Engineer: The target is an ACB domain-containing protein from Basidiomycota, possibly just one domain of it. The site combines its N-terminal stretch with its C-terminal helix and the preceding loop.

Target sequence: MRYTSAQFDKAVATVGQLPKDGPVKPSQPDQLVFYGLYKQATVGDVNTSRPGMMDFVGKAKWDAWKNNEGLSSDDAKSKYVEAFLDILAKNDNEEGAKYKAEIEFA

Starting nanobody: QLQLVESGGGLVQAGGSLRLSCTASGSMYTAGWFRQGPGKEREFVAVILPDGVTTYYVDSVKGRFTISRDNAKNTLYLQMNSLKSEDTAVYYCAAIKSKSYPRGYWGKGTRVTVSS

The two are predicted to dock like this:
């Protein structure tokens, strides 16, 4: 386990509070990765049926969650933090460096 | 285990300067300064990487504050110039000991009061 629950909690809060007009802009695929790892970390393996035919958003979210099946809560938390920090590392900006420091020091 | 001890806080008039120091009980990887103003959440101020040159600052202190480190002395510094009343806060030193297992260590803080 590379990251702690406190670091995970800080990363989750940060992702959920990102300014829409700020320099850190996770893509829609990034947001699905965060959702899937969050569900695996907090609930565990997918425990619902895949949503029905016309629920495209629901299917994407379910698939993102299912993709992490078998990961422990601690491993899912660490992968969540890693995924967000990887996004921050691709951009050399002060806001991203702030988030990285806040998460690493949590 | 890493122990961090801040010093250099005090009372200063607006426009003045202070230099904060943080002595660590061992080597630091990434190190930085945070602050907590009255009734506010703790906020990021500055961070410096192990190379001693790569730095990042919150916008509100950019150009006025300079973070630096002396790795041989396990010491982190914050030079604060052109101080404003909004810089009043308890300033905390923070560091992680390794890249592989980043665990945050924190000092107890040093109080800075900027009078108008």
């Amino acid at each position: 386990m590379r990251y702690t629950s406190a670091q995970f909690d800080k990363a989750v809060a940060t992702v959920g509070q990102l300014p829409k007009d700020g320099p850190v802009k996770p893509s829609q695929p990034d947001q699905l990765v965060f959702y899937g790892l969050y569900k695996q970390a907090t609930v565990g393996d997918v425990n619902t049926s895949r949503p029905g035919m016309m629920d495209f958003v629901g299917k994407a979210k379910w698939d993102a969650w299912k993709n992490n099946e078998g990961l422990s809560s601690d491993d899912a938390k660490s992968k969540y933090v890693e995924a967000f920090l990887d996004i921050l590392a691709k951009n050399d900006n002060e806001e991203g460096a702030k988030y990285k420091a806040e998460i690493e020091f949590a | 285990q890493l122990q961090l001890v801040e010093s250099g806080g005090g009372l200063v008039q607006a426009g003045g300067s202070l230099r904060l120091s943080c002595t660590a009980s061992g080597s630091m990887y990434t190190a930085g300064w945070f602050r907590q103003g009255p009734g506010k959440e703790r906020e990021f101020v500055a961070v410096i990487l192990p190379d001693g040159v790569t730095t990042y600052y919150v916008d509100s202190v950019k150009g006025r504050f300079t973070i630096s480190r002396d790795n041989a002395k396990n010491t982190l510094y914050l030079q604060m110039n052109s101080l404003k009343s909004e810089d009043t806060a308890v300033y905390y030193c923070a560091a992680i000991k390794s890249k592989s297992y980043p665990r945050g260590y924190w000092g107890k803080g040093t109080r800075v009061t900027v009078s108008s």

Analyst: All structures and outcomes here are computed, and none is backed by experiment. Numbering is sequential along each chain, with no antibody scheme. Initially, binder Phe34, Ala94, Ile96 and Trp106 surround target Phe105. Binder Phe44, Tyr56, Tyr57 and Lys62 meet the earlier part of that helix, while Pro102 and Arg103 reach the target's N-terminal stretch.

Engineer: Each candidate is compared with the baseline, the best design so far. Binder Ile96 rests against target Glu104 and Phe105, and binder Tyr101 grazes target Met1. Is p.Ile96Thr with p.Tyr101Asp predicted to hold the target more firmly?

Analyst: No, far less firmly, and no reliable pose is predicted. Losing hydrophobic contact with Phe105 may matter, but the two changes cannot be separated.

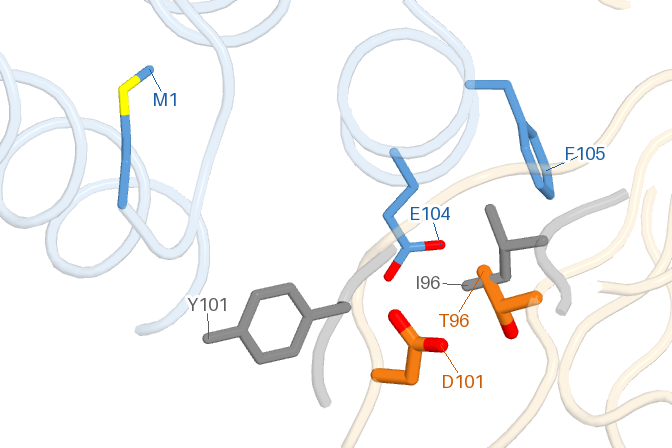
Changes p.Ile96Thr and p.Tyr101Asp with target Met1, Glu104 and Phe105, showing old side chains in gray, new ones in orange and target residues in blue. Each close-up shows one of several predicted models, with close polar atoms joined by dashes; the text follows the consensus of the predictions, so the two can differ.

Engineer: What happens with p.Ile96Val alone, at that same contact with target Glu104 and Phe105?

Analyst: Predicted binding gets much weaker, with no dependable placement. Valine is still hydrophobic but one carbon smaller, so isoleucine's reach probably matters.

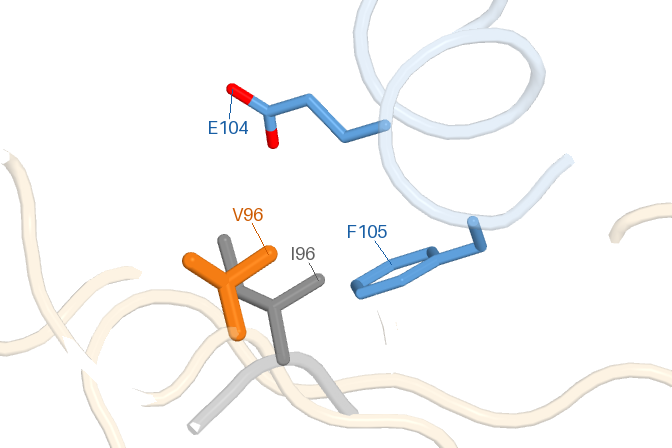
Change p.Ile96Val with target Glu104 and Phe105.

Engineer: Binder Leu49 has no lasting target contact, while Ile96 lies on the target helix. Does p.Leu49Glu with p.Ile96Thr make a better binder?

Analyst: No, a far poorer one in the predictions, without a settled pose. Shortening residue 96 again seems the likely cause, which leaves Glu49's effect unknown.

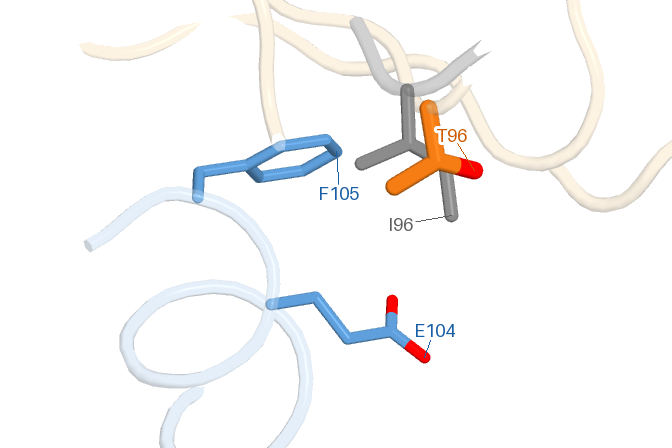
Change p.Ile96Thr with target Glu104 and Phe105.

Engineer: Binder Lys99 brushes target Arg2, binder Tyr101 brushes target Met1, and binder Gly104 skims target Glu104, Phe105 and Ala106. Would a candidate with p.Lys99Ser, p.Tyr101Leu and p.Gly104Ile outcompete the baseline?

Analyst: No, it is expected to lose heavily, and its placement is uncertain. Replacing glycine could crowd the helix end or strain the binder's loop, though no change is isolated.

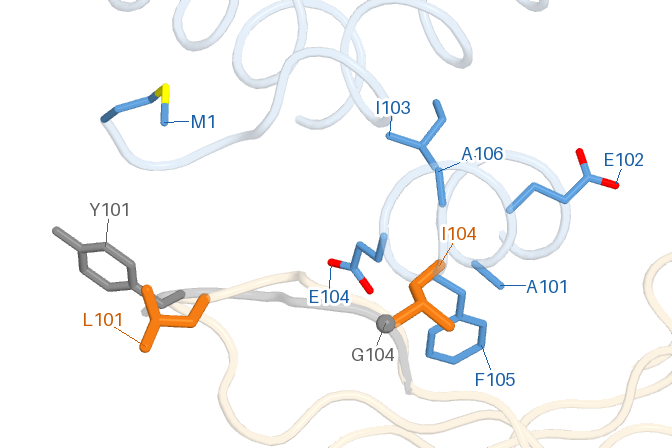
Changes p.Gly104Ile and p.Tyr101Leu, laid onto the baseline's pose, with target Met1 and Ala101 through Ala106.

Engineer: Binder Gly32 only just reaches target Phe105. Should I prioritize p.Gly32Ile?

Analyst: No, deprioritize it. Predicted binding falls sharply and no convincing pose emerges. Isoleucine may be too large for the space beside Phe105.

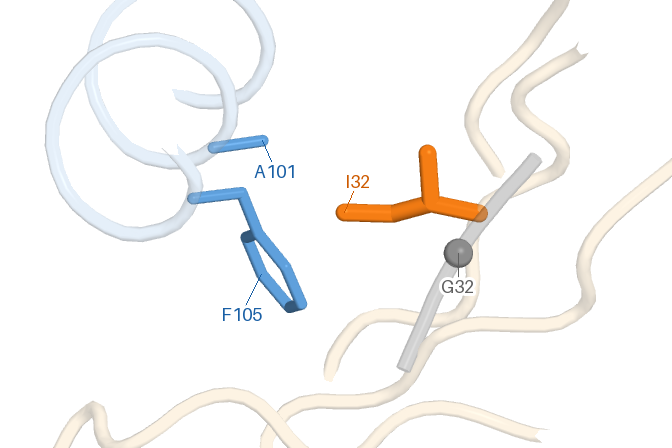
Change p.Gly32Ile with target Ala101 and Phe105.

Engineer: Binder Ala95 and Lys99 graze target Phe105 and Arg2 respectively. Binder Pro102 sits against target Tyr3 and makes a backbone hydrogen bond to target Gln7. What would you expect from p.Ala95Leu, p.Lys99Gln and p.Pro102Val?

Analyst: Expect much weaker binding, with no trustworthy pose. Proline's rigid ring may shape the loop for those contacts, but the other changes could contribute.

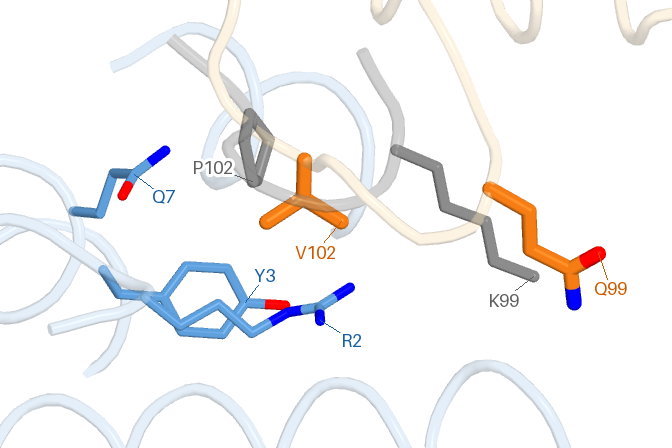
Changes p.Pro102Val and p.Lys99Gln with target Arg2, Tyr3 and Gln7.

Engineer: Does p.Lys99Glu alone, at that faint contact with target Arg2, give a firmer modelled grip?

Analyst: Yes, it is predicted to be firmer, and this becomes the baseline. Binder Glu99 makes a backbone hydrogen bond to Arg2. Binder Thr30 gains contact with target Phe105, while binder Phe34 loses target Ala101. A negative side chain probably suits the arginine's surroundings better than a positive one.

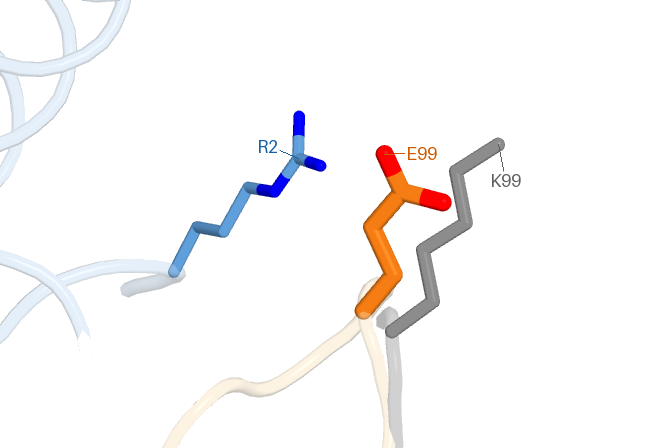
Change p.Lys99Glu with target Arg2.

Engineer: What happens with p.Ala95Leu and p.Ile96Arg? Binder Ala95 hardly meets target Phe105, whereas Ile96 presses against it and target Glu104.

Analyst: Computed binding gets far weaker, with no reliable pose. Arginine could in principle pair with Glu104, but its charge probably fits poorly beside Phe105. Leu95 may share the blame.

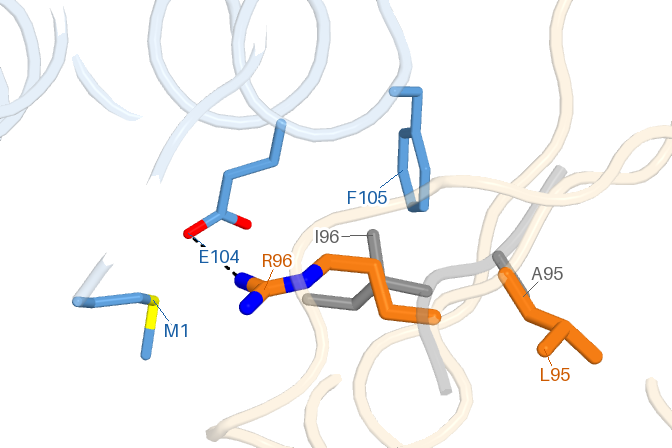
Changes p.Ile96Arg and p.Ala95Leu with target Met1, Glu104 and Phe105.

Engineer: Binder Tyr101 now leans on target Arg2. Binder Arg103 hydrogen-bonds to that residue's backbone and contacts target Thr4. Is the candidate with p.Tyr101Asp and p.Arg103Asp a better binder?

Analyst: No, it is predicted to be much poorer and cannot be placed with confidence. Short aspartates probably cannot replace the contacts of two large side chains, even near a positive residue.

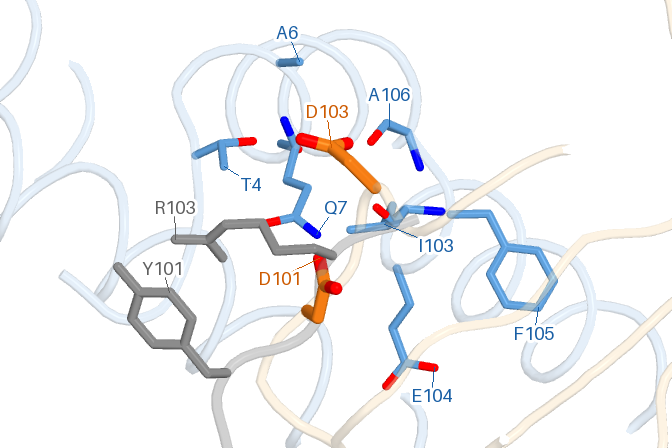
Changes p.Arg103Asp and p.Tyr101Asp, laid onto the baseline's pose, with target Thr4, Ala6, Gln7 and Ile103 through Ala106.

Engineer: Binder Gly32 and Ala95 both skim target Phe105. Would p.Gly32Val with p.Ala95Tyr outcompete the baseline?

Analyst: Yes, the predictions suggest it would, so both changes carry forward. Val32 nestles against Phe105, Tyr95 still only skims it, and binder Ile96 loses target Glu104. Valine may fill a gap that isoleucine overfills, although this pair does not show which change helps.

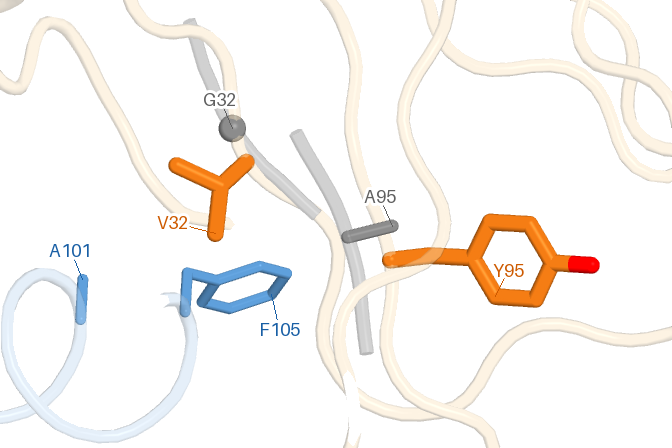
Changes p.Gly32Val and p.Ala95Tyr with target Ala101 and Phe105.

Engineer: Binder Tyr56 lies against target Asn93, Glu94 and Ala97, and binder Tyr101 against target Arg2. Binder Arg103 hydrogen-bonds to the target backbone at Met1 and Arg2 and touches Thr4. Should I prioritize p.Tyr56Trp, p.Tyr101Thr and p.Arg103Leu together?

Analyst: No, predicted binding drops steeply, leaving no clear pose. Leucine cannot make arginine's side-chain hydrogen bonds, threonine offers less surface, and tryptophan may crowd the helix. Any of these could be responsible.

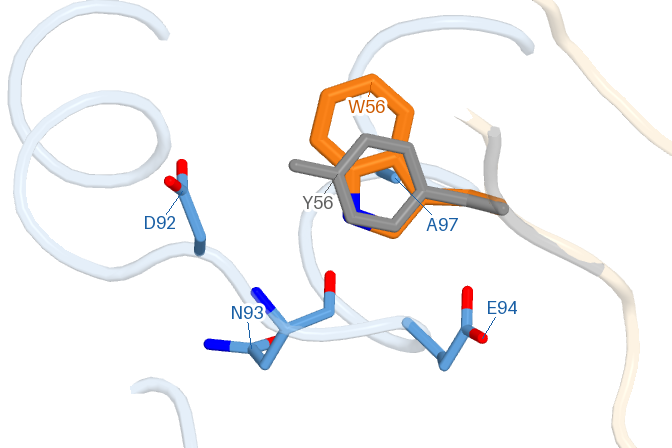
Change p.Tyr56Trp, laid onto the baseline's pose, with target Asp92, Asn93, Glu94 and Ala97.

Engineer: Binder Thr30 rests on target Phe105, which binder Tyr95 grazes. What would you expect from p.Thr30Arg with p.Tyr95Ala?

Analyst: Expect weaker binding. Arg30 forms a salt bridge with target Glu104 but lies against the positive target Lys100, and Ala95 still grazes Phe105. Binder Val32 and Pro102 gain target Ala101 and Arg2 respectively, while binder Phe34 loses target Glu102. Charge repulsion or the missing tyrosine might outweigh the gains.

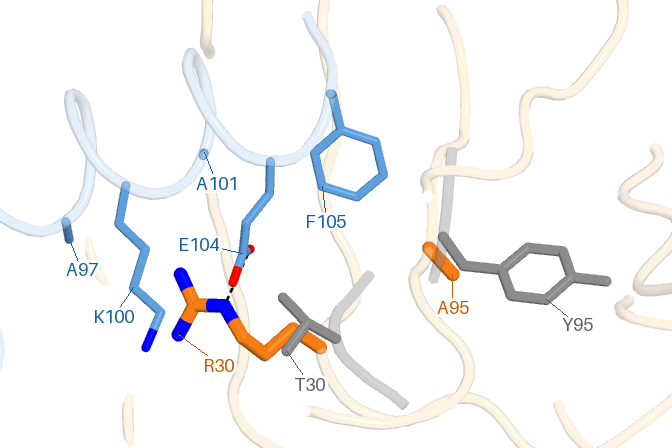
Changes p.Thr30Arg and p.Tyr95Ala with target Ala97, Lys100, Ala101, Glu104 and Phe105.

Engineer: In the baseline, binder Glu99 has its backbone bond to target Arg2 and a salt bridge with target Lys100, though the negative target Glu104 is close. Binder Ser100 brushes Arg2. Is p.Glu99Lys with p.Ser100Tyr predicted to bind more firmly?

Analyst: No, the modelled hold is far looser. Lys99 keeps no stable contact, and Tyr100 merely brushes Arg2. Lysine is probably unwelcome near target Arg2 and Lys100, consistent with the earlier single change at 99.

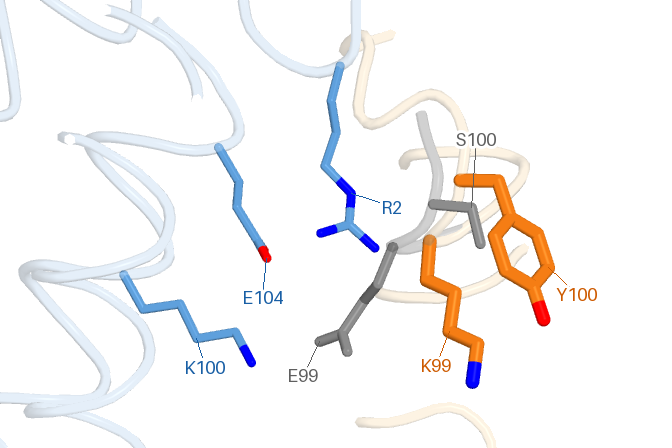
Changes p.Glu99Lys and p.Ser100Tyr with target Arg2, Lys100 and Glu104.

Engineer: What happens with p.Tyr95Ala alone, given how little that tyrosine touches target Phe105?

Analyst: Predicted binding gets weaker. Ala95 touches Phe105 just as lightly. Binder Val32, Ile96 and Pro102 gain target Ala101, Glu104 and Arg2 respectively. Binder Phe34 loses target Glu102, and binder Glu99 loses both its bridge to target Lys100 and its closeness to Glu104. Tyrosine seems to help this baseline indirectly, so Arg30 need not explain the earlier decline.

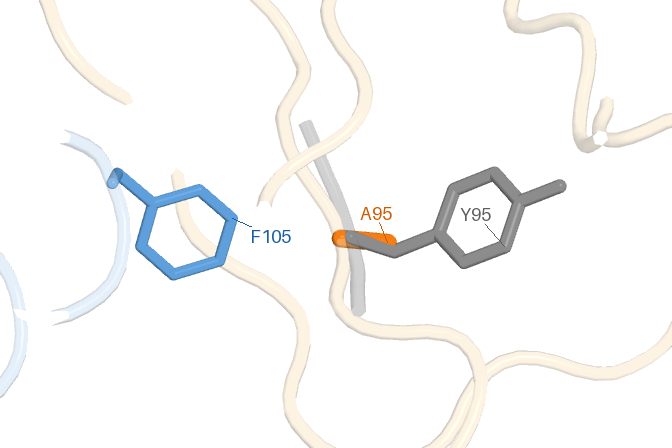
Change p.Tyr95Ala with target Phe105.

Engineer: Binder Thr30 contacts target Phe105, Tyr95 skims it, and Leu49 has no steady partner. Do p.Thr30Arg, p.Leu49Glu and p.Tyr95Ala together make a better binder?

Analyst: Yes, this is the better binder by prediction, and it becomes the baseline. Arg30 lies along target Lys100 and Glu104, forming a salt bridge with the glutamate despite the lysine's like charge. Ala95 skims Phe105. Binder Val32 and Ile96 gain target Ala101 and Glu104 respectively, and binder Phe34 loses target Glu102. Only p.Leu49Glu separates this from the earlier Arg30 candidate, so it makes the difference here. Yet Glu49 has no lasting target contact, so the contacts do not explain its benefit.

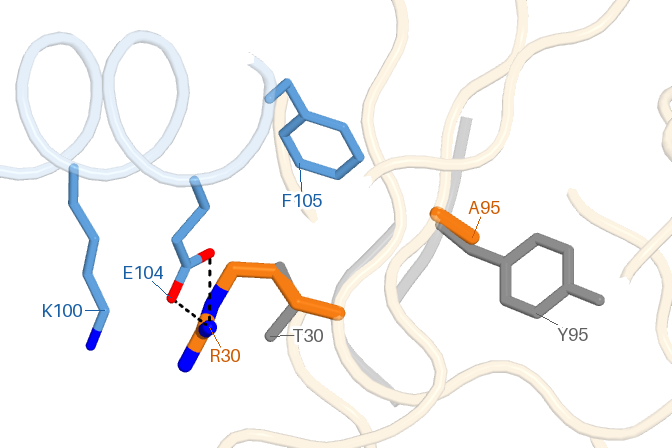
Changes p.Thr30Arg and p.Tyr95Ala with target Lys100, Glu104 and Phe105.

Engineer: Binder Ala95 has only a glancing contact with target Phe105. Should I prioritize p.Ala95Gly?

Analyst: There is no particular reason to. Predicted binding is about the same, so the baseline stays. Gly95 keeps the glancing contact, while binder Ile96 loses target Glu104. Alanine's methyl group apparently adds little.

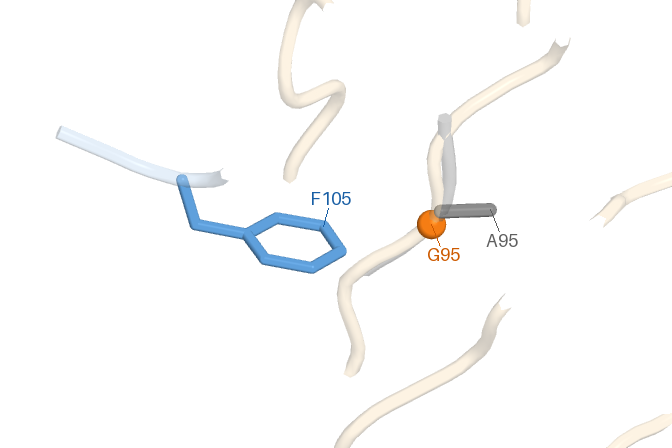
Change p.Ala95Gly with target Phe105.

Engineer: Which design comes out best overall?

Analyst: The one carrying p.Thr30Arg, p.Gly32Val, p.Leu49Glu and p.Lys99Glu, with position 95 back at alanine. It is predicted to bind far better than the start, with a confidently modelled interface.

Its sequence: QLQLVESGGGLVQAGGSLRLSCTASGSMYRAVWFRQGPGKEREFVAVIEPDGVTTYYVDSVKGRFTISRDNAKNTLYLQMNSLKSEDTAVYYCAAIKSESYPRGYWGKGTRVTVSS

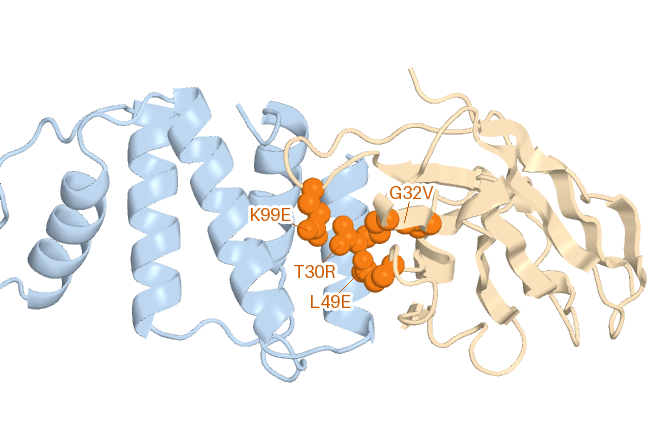
The whole final complex, with the target pale blue, the binder pale orange and side chains that differ from the start as orange spheres.

Engineer: What does this target want from a binder?

Analyst: The predictions favor a closely fitted hydrophobic pocket around target Phe105, built from binder Val32, Phe34, Ala94, Ile96 and Trp106. Earlier along the helix, the best design keeps aromatic Phe44 against target Lys98 and Ala101, while binder Tyr56, the Tyr57 backbone and positive Lys62 engage target Glu94. At the target's N-terminal stretch, it keeps the binder's aromatic Tyr101, rigid Pro102 and hydrogen-bonding Arg103, although the evidence for those three comes from combined changes.

The predictions also favor glutamate at binder 99, near target Arg2 and Lys100, and arginine at binder 30, facing target Glu104, when binder Glu49 accompanies it. They disfavor shortening binder Ile96, placing isoleucine at 32 and having lysine at 99. Binder positions 49 and 95 make little or no direct contact, yet can shift predicted binding, so they are best judged in the context of the whole design.